# Mutating a minibinder against RidA

The target is the bacterial enamine deaminase RidA (YjgF/YER057c/UK114 family).

Target sequence: MSHTLTNPPTLHDPVGFGYSHLAAAPAPDLVFVAGQYASGPDGGVPSADFAEQVELSFANLGTALAAAGLGFEHVARLGTYIVDHDEAKLEALLRVITRIWGEHPPAQTLLGVARLALPDMLFEVDAVAVRP

Starting binder sequence: RNLLFVEFDGDPDEALDRIEEFADGDDAEEVAEALEEAIEELGDDPDDPAANFAQREIKTDDDDWYALHLWRDGDDYVLLLTRAN

Predicted complex (target, then binder):
Amino acid sequence: MSHTLTNPPTLHDPVGFGYSHLAAAPAPDLVFVAGQYASGPDGGVPSADFAEQVELSFANLGTALAAAGLGFEHVARLGTYIVDHDEAKLEALLRVITRIWGEHPPAQTLLGVARLALPDMLFEVDAVAVRP
Amino acid sequence: RNLLFVEFDGDPDEALDRIEEFADGDDAEEVAEALEEAIEELGDDPDDPAANFAQREIKTDDDDWYALHLWRDGDDYVLLLTRAN
């Protein structure tokens, strides 16, 4: 086990919102994963649909993790960035997080932003992973 | 244009038909083979998120590249297939 997820009972229950309060790892071997976006093989953004961009961004995160010999279960923390954040976009993100992690989502900071690095980017995700 | 997004239940025939339309000519057979390999790779351990995700890179003879990502969620699959021009 690379890290332990905990949710103190003195805080609200965050799992239904798609995150955990704490991810702890003693003496961790850390892997920092740069922000992934809905890039195709040439670096362009092949879809203008927000939900498709979330799906592809997490797929690209999976590819980056695999290159480090890691999987989604090794992710201790996510950063998520949504252009012009709204409730429908939150629901799209929650669906993907729940598919990947079920009841054990990583810690997370989620931000609404005005723009990301490319004008066609609607979503970006970065991660901190722990090698067991 | 350069993304195929398909959700399908346990029968890949719809995804294979969509691949035939999405990929150029001879590439479709190689991509379809990669999808079948990805389906086979997906494990049946529900407690291991990595066991429900597979990926393949398909490099063809001409400057075409395909990246295939496949998730399984129970009996459903989510396929994302991207290509470079």

Every structure and every verdict on binding here is a computed prediction, not a measurement.

## Q55→T + L80→F + T82→Y

Problem. With the starting binder as the parent sequence, what do these three strand mutations do?

Solution. The modelled interface deteriorates. In the parent, binder Q55 hydrogen-bonds to target T63, L80 lies against target E55 and L56, and T82 meets target P41 and L56. The variant cannot be placed reliably on the target. The two new rings may crowd the surface around target L56, but no single mutation can be blamed.

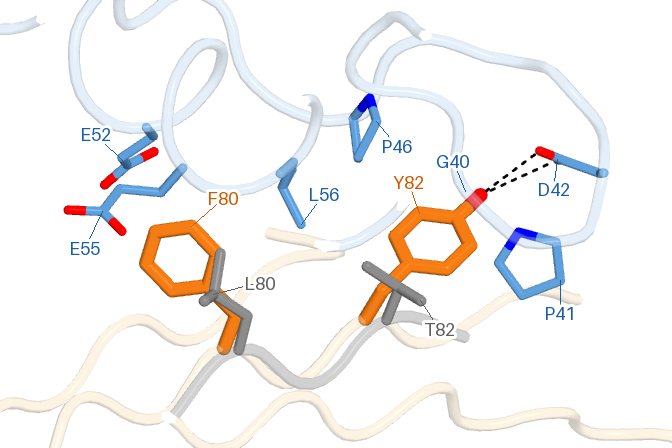
Binder T82→Y and L80→F, with old side chains in gray, new ones in orange, and target residues including P41, E55 and L56 in blue. Here and below, any dashes link polar atoms that lie close in one sampled model; a bond that most other predictions lack is treated as absent in the text.

## Q55→A + W71→F + V78→L

Problem. What follows from shrinking two binder side chains and enlarging a third?

Solution. This variant is predicted to bind better and becomes the parent sequence. Binder F71 keeps tryptophan's partners, target F58, A59, F72, R99 and I100, while the longer L78 settles against target E55. A55 gives up the hydrogen bond to target T63, which binder H69 now supplies. The smaller ring may suit its largely hydrophobic patch, though this variant alone cannot apportion the credit.

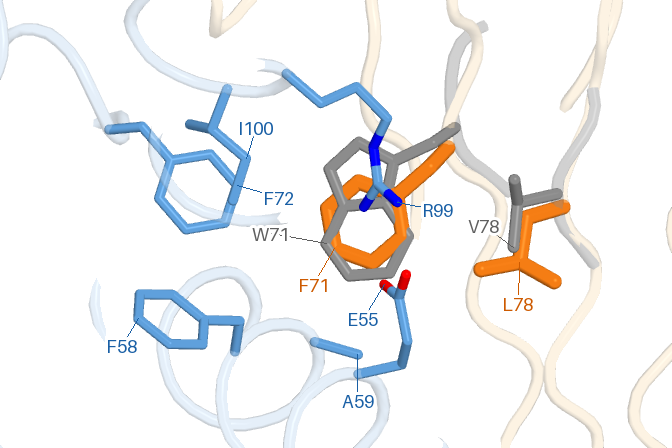
Binder W71→F and V78→L beside target E55, F58, A59, F72, R99 and I100.

## L78→F

Problem. How does an aromatic ring fare at binder position 78?

Solution. By the model, the variant is less likely to bind. The side chain moves from target E55 to R99, while binder F5 loses contact with target E52 and binder T82 with target G40. The rigid ring may be nudging the sheet out of position.

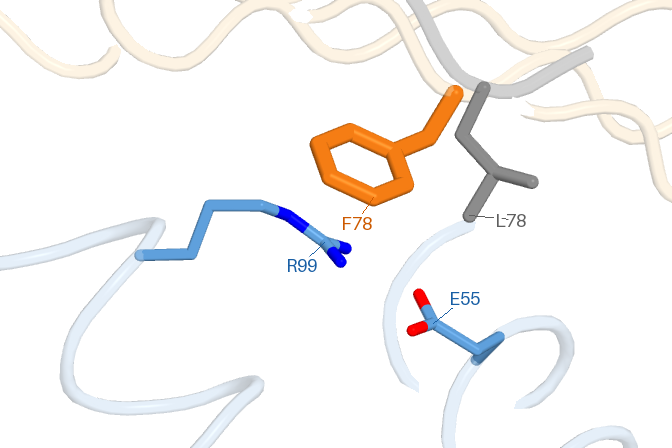
Binder L78→F with target E55 and R99.

## A50→I + H69→R

Problem. Does a bulkier loop residue, paired with arginine on the third strand, change the prediction?

Solution. Predicted binding stays about level, so the parent sequence is kept. Binder R69 retains the hydrogen bond to target T63 and adds others to target N60 and the backbone of A59. I50 meets target E73, but binder P49 leaves target F72 and I100. Gains and losses may cancel.

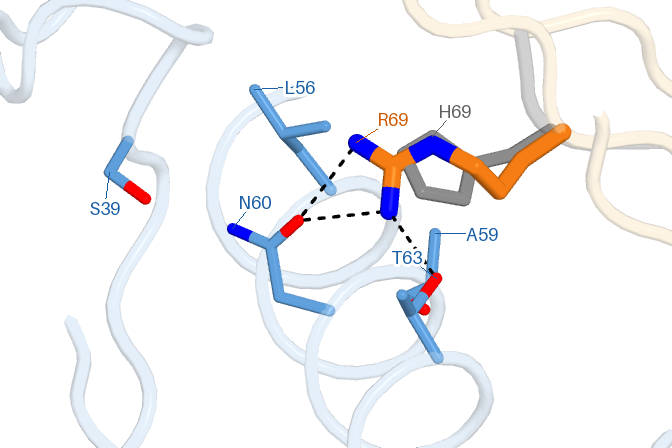
Binder H69→R near target A59, N60 and T63.

## F53→Y + D73→Q

Problem. What happens when the binder gains a hydroxyl at 53 and loses a negative charge at 73?

Solution. The modelled interface deteriorates sharply, leaving no dependable binding arrangement. In the parent, binder F53 covers target A59, G62 and F72, and D73 rests against target R99. The hydroxyl may not fit so close to the target helix, or an acid may be preferred beside arginine; the effects cannot be separated.

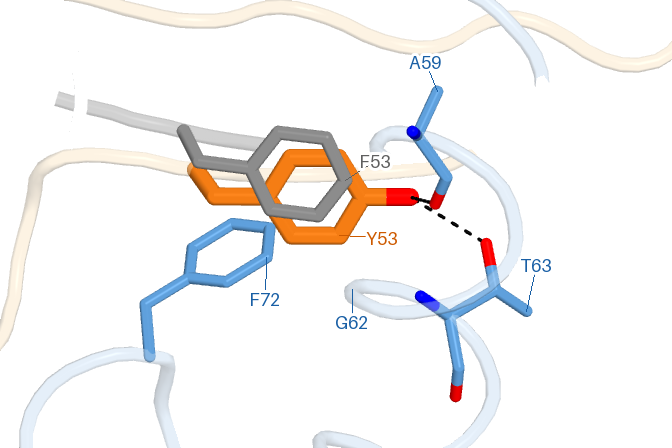
Binder F53→Y with target A59, G62, T63 and F72.

## F71→L + R83→K + A84→L

Problem. How does the binder respond to leucine at 71 together with two mutations near its C terminus?

Solution. It is predicted to bind far worse. Binder F71 sits among target F58, A59, F72, R99 and I100 in the parent, R83 grazes target P41, and A84 meets target D42. The variant's placement is too uncertain to read contacts from. Leucine may underfill the ring's site, although either other mutation could contribute.

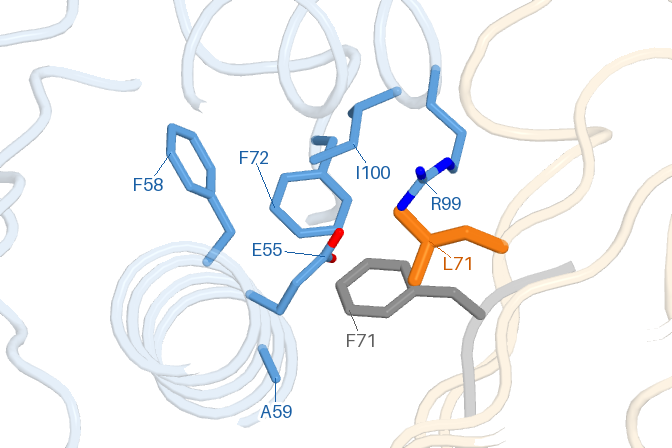
Binder F71→L among target F58, A59, F72, R99 and I100.

## F71→W

Problem. What does restoring the binder's original tryptophan do on its own?

Solution. The variant is predicted to bind worse, so F71 stays. Both rings touch target F58, A59, F72, R99 and I100, and the contacts therefore do not explain the difference. Perhaps the larger indole fits less comfortably. This single mutation does establish that the model prefers phenylalanine in this parent sequence.

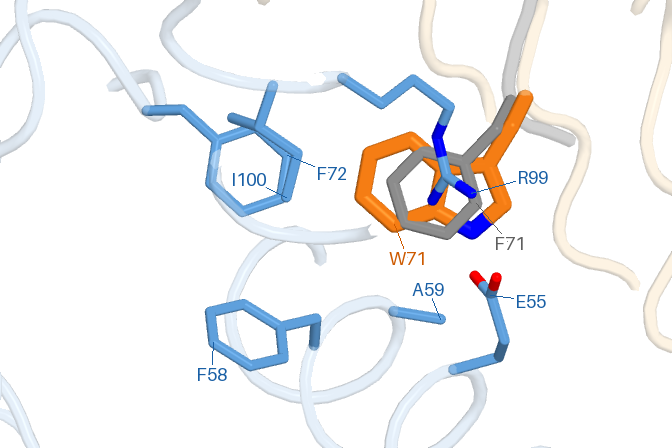
Binder F71→W beside target F58, A59, F72, R99 and I100.

## L80→K

Problem. Binder L80 lies next to target E55, an acid. What does lysine do there?

Solution. Binding becomes far less likely, by the model. Leucine packs against both E55 and L56 of the target, whereas the lysine variant finds no convincing placement. A nearby acid does not guarantee a salt bridge, and the likely cost is stripping water from a charge in a partly buried site.

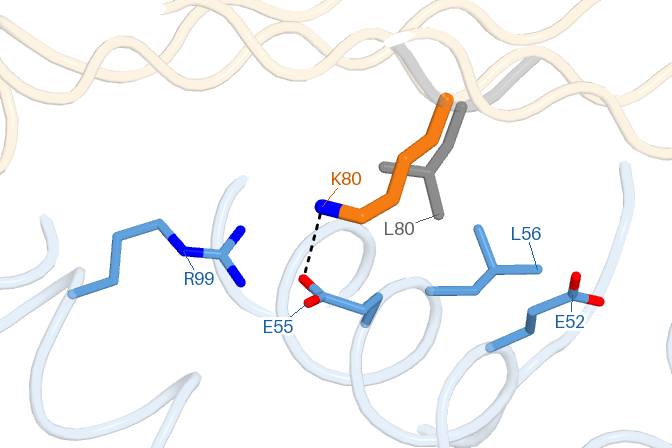
Binder L80→K with target E52, E55, L56 and R99.

## D73→E + L80→F

Problem. What comes of a longer acid at binder position 73 and a ring at 80?

Solution. The modelled interface deteriorates severely. The parent sets D73 against target R99 and L80 against target E55 and L56, but the variant yields no trustworthy complex. L80→F now appears in two unfavorable variants, which suggests limited room, although neither isolates it.

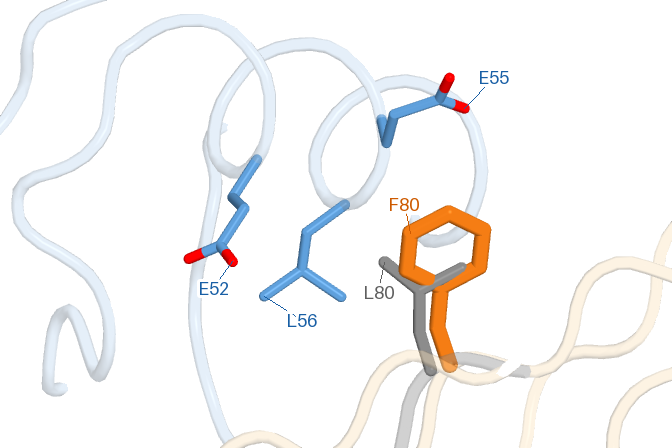
Binder L80→F near target E52, E55 and L56.

## L80→Q

Problem. How does a polar but uncharged side chain fare at binder position 80?

Solution. Predicted binding is essentially unchanged, and the parent keeps leucine. Q80 still packs against target E55 and L56 and adds a hydrogen bond to that glutamate. Elsewhere contacts shuffle, with binder L3 trading target P46 for L56. Since polarity is tolerated, lysine's difficulty probably lies in its charge or length.

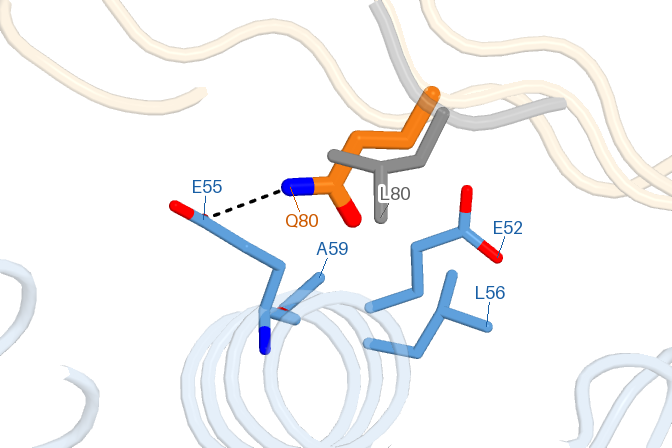
Binder L80→Q with target E52, E55, L56 and A59.

## D48→R + A67→G + A84→G

Problem. What is the effect of reversing a binder loop charge and trimming two alanines to glycine?

Solution. The variant is about as likely to bind, by the model, and is not carried forward. R48 removes the like-charge pairing of binder D48 with target E73 but hardly reaches that residue. Binder position 67 still only grazes target P41, G84 loosens the contact with target D42, and binder P49 loses its packing. Any electrostatic relief may be small or offset.

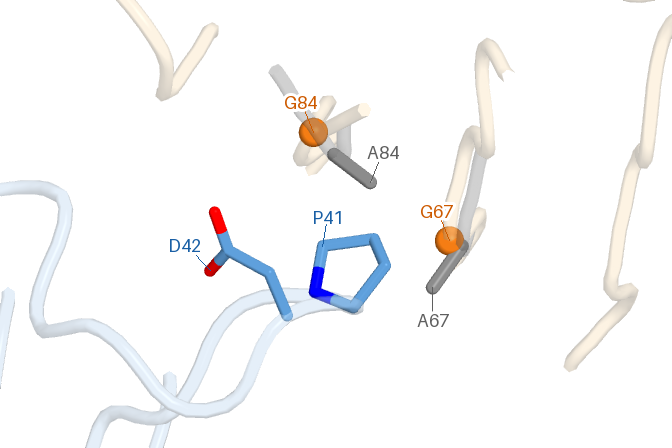
Binder A84→G and A67→G beside target P41 and D42.

## H69→Q

Problem. What happens when an amide replaces the binder's histidine ring at 69?

Solution. The modelled interface improves, and Q69 enters the parent sequence. Like histidine, glutamine rests on target A59 and hydrogen-bonds to target T63, but it also bonds to target N60 and the backbone of A59. A flexible amide that both donates and accepts hydrogen bonds plausibly suits this polar spot. Arginine reaches the same partners without a gain, perhaps because of its size, its charge or the accompanying A50→I.

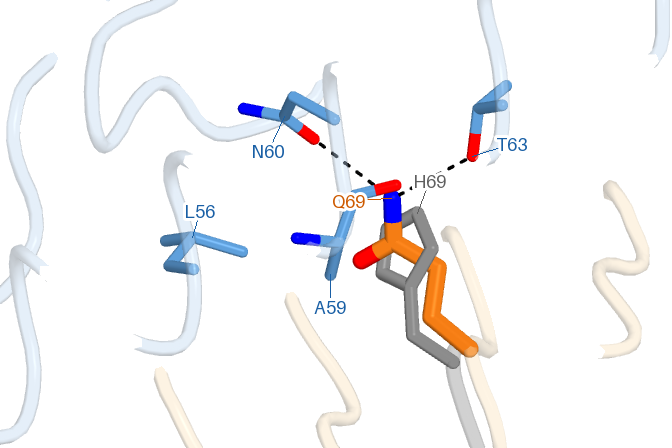
Binder H69→Q with target L56, A59, N60 and T63.

## L78→V

Problem. Does returning binder position 78 to valine matter?

Solution. The modelled interface holds steady, and L78 is retained. Valine contacts target R99 instead of E55, and binder F5 loses target E52. The same shifts accompany L78→F, so that variant's penalty more likely reflects the ring's bulk than the change of partner.

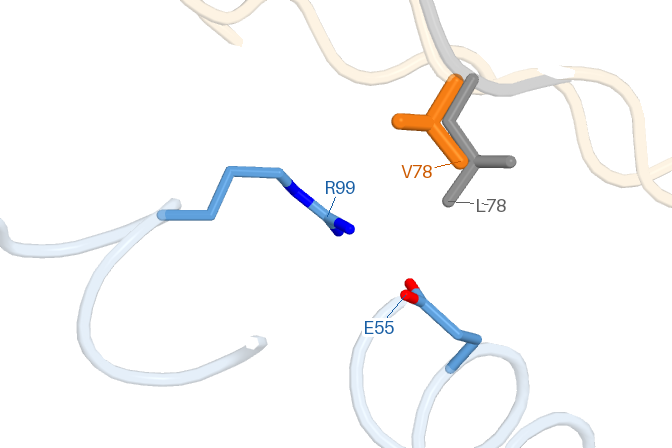
Binder L78→V near target E55 and R99.

## L80→V + R83→Q

Problem. How do a shorter side chain at 80 and a neutral one at 83 affect the binder?

Solution. It is predicted to bind about equally well, and the parent sequence stands. V80 only skims target L56 and A59, giving up leucine's closer packing, and binder F71 loses target R99. Q83, like arginine, scarcely reaches target P41. Position 80 seems to tolerate some loss of volume.

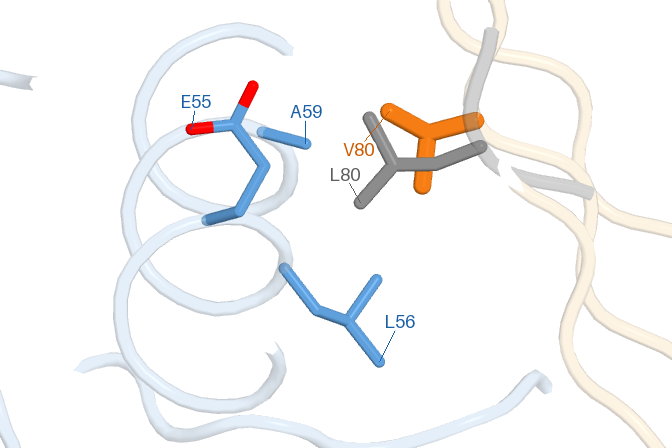
Binder L80→V with target E55, L56 and A59.

## Q69→F

Problem. What does a hydrophobic ring do at binder position 69?

Solution. The variant is predicted to bind much worse. F69 lies against target L56 and A59 but cannot make glutamine's hydrogen bonds to target N60, T63 and the A59 backbone. The backbone bond between binder N85 and target D42 also disappears. Covering polar groups without offering them partners probably costs more than the packing returns.

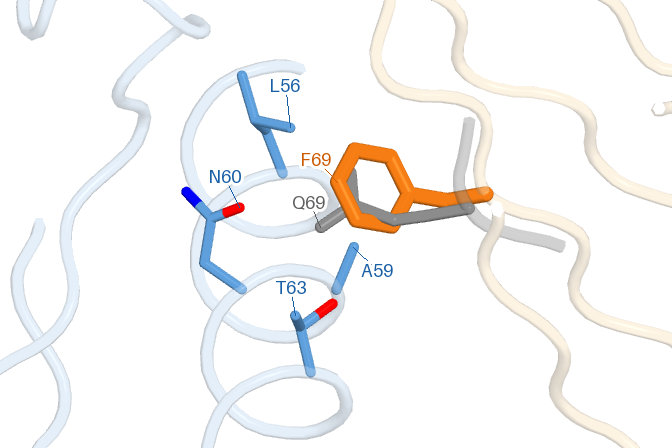
Binder Q69→F beside target L56, A59, N60 and T63.

## F5→H + W65→V

Problem. What results when two binder aromatics give way to smaller residues?

Solution. Binding is more likely, by the model, and both mutations join the parent sequence. H5 exchanges phenylalanine's packing against target E52 and E55 for a hydrogen bond to target E52. V65 keeps tryptophan's contact with target P41 using much less bulk. A polar ring plausibly suits the acidic patch, but neither mutation is tested alone.

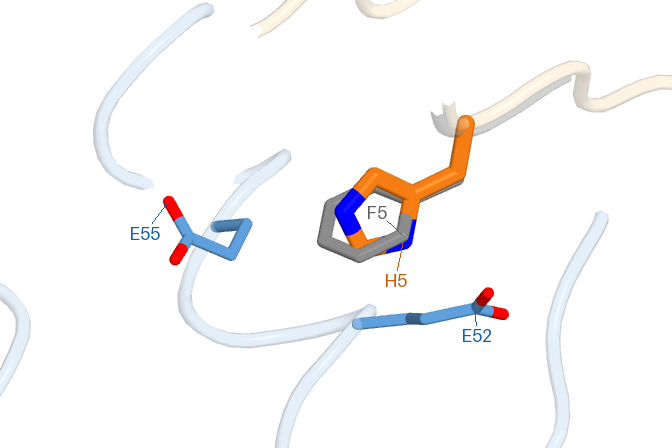
Binder F5→H with target E52 and E55.

## H5→Y + V65→W + Q69→H

Problem. How does the binder fare with tyrosine at 5 and its original residues at 65 and 69?

Solution. The modelled interface deteriorates greatly. Y5 leans on target E52 and E55 without histidine's hydrogen bond, and W65 still meets target P41. H69 keeps the bond to target T63 but loses those to target N60 and the A59 backbone. The thinner polar network is a likely cause, though each mutation's share is unknown.

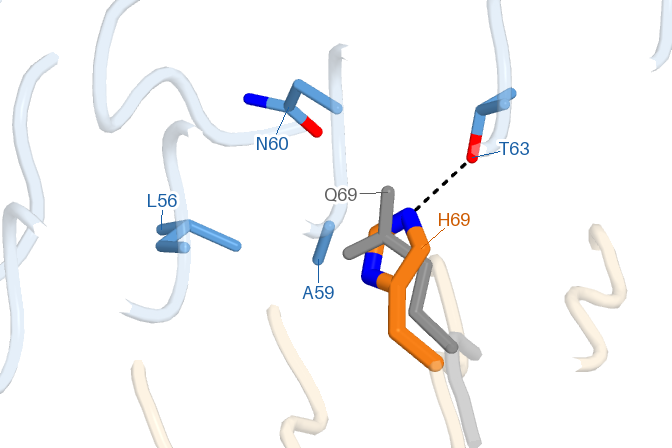
Binder Q69→H near target L56, A59, N60 and T63.

## R83→A

Problem. What is the effect of cutting binder R83, on the fourth strand, back to alanine?

Solution. The variant is predicted to bind worse and is set aside. Both residues merely brush target P41, and binder A84 even gains packing there. The contacts do not account for this result.

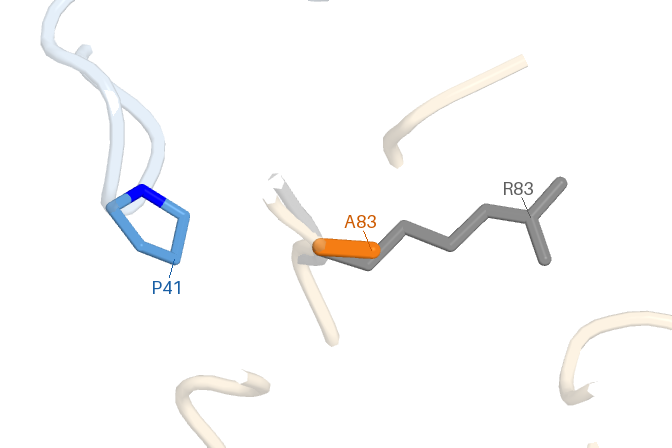
Binder R83→A beside target P41.

## L3→W + Y66→M

Problem. What do tryptophan on the binder's first strand and methionine on its third do together?

Solution. By the model, this variant is far less likely to bind. W3 keeps leucine's contacts with target P46 and E52, reaches target L56 and hydrogen-bonds to target E52. However, that glutamate loses its salt bridge with binder R1 and its hydrogen bond with binder H5. The indole may displace better partners, although M66, which loses tyrosine's faint contact with target P41, could also matter.

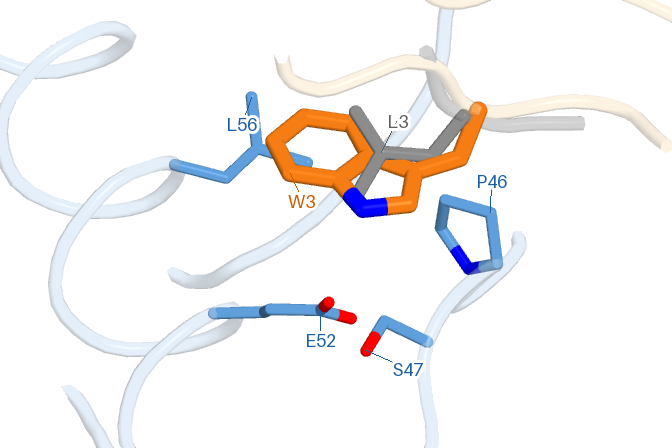
Binder L3→W with target P46, S47, E52 and L56.

## The resulting design

The best design carries F5→H + Q55→A + W65→V + H69→Q + W71→F + V78→L. It is predicted to bind far better than the starting binder, and its interface is modelled with confidence.

Final binder sequence: RNLLHVEFDGDPDEALDRIEEFADGDDAEEVAEALEEAIEELGDDPDDPAANFAAREIKTDDDDVYALQLFRDGDDYLLLLTRAN

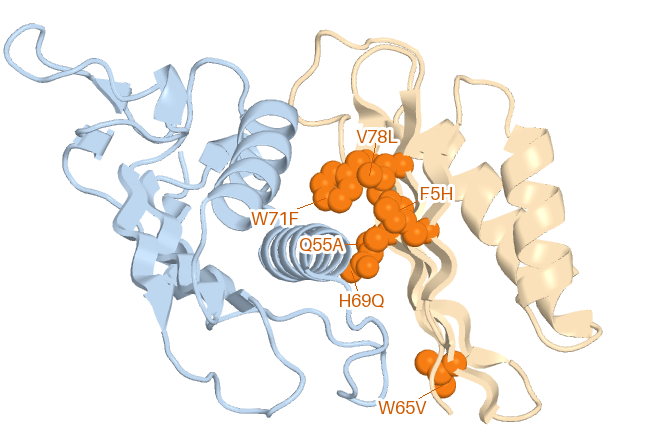
The whole final complex, with the target in pale blue, the binder in pale orange and side chains that differ from the start as orange spheres.

## What this target wants from a binder

The predictions favor a sheet that lays two phenylalanines against the target's helices: binder F53 over target A59, G62, T63 and F72, and binder F71 against target A59, F72, R99 and I100. Tryptophan is less suitable at 71, and variants containing L71 or Y53 fare very poorly, though alongside other mutations.

They also favor polar partners for polar target groups. Glutamine is the best residue tried at binder position 69, bonding to target N60, T63 and the A59 backbone, while phenylalanine there is strongly disfavored. In the best design, binder R1 and H5 engage target E52, and a compact V65 suffices against target P41.

Near target E55 and L56, the predictions favor modest, uncharged side chains: leucine or valine at binder position 78, and leucine, glutamine or valine at 80. They argue against phenylalanine at 78, lysine at 80 and alanine at 83, and, less certainly, against large rings at 3 and 80.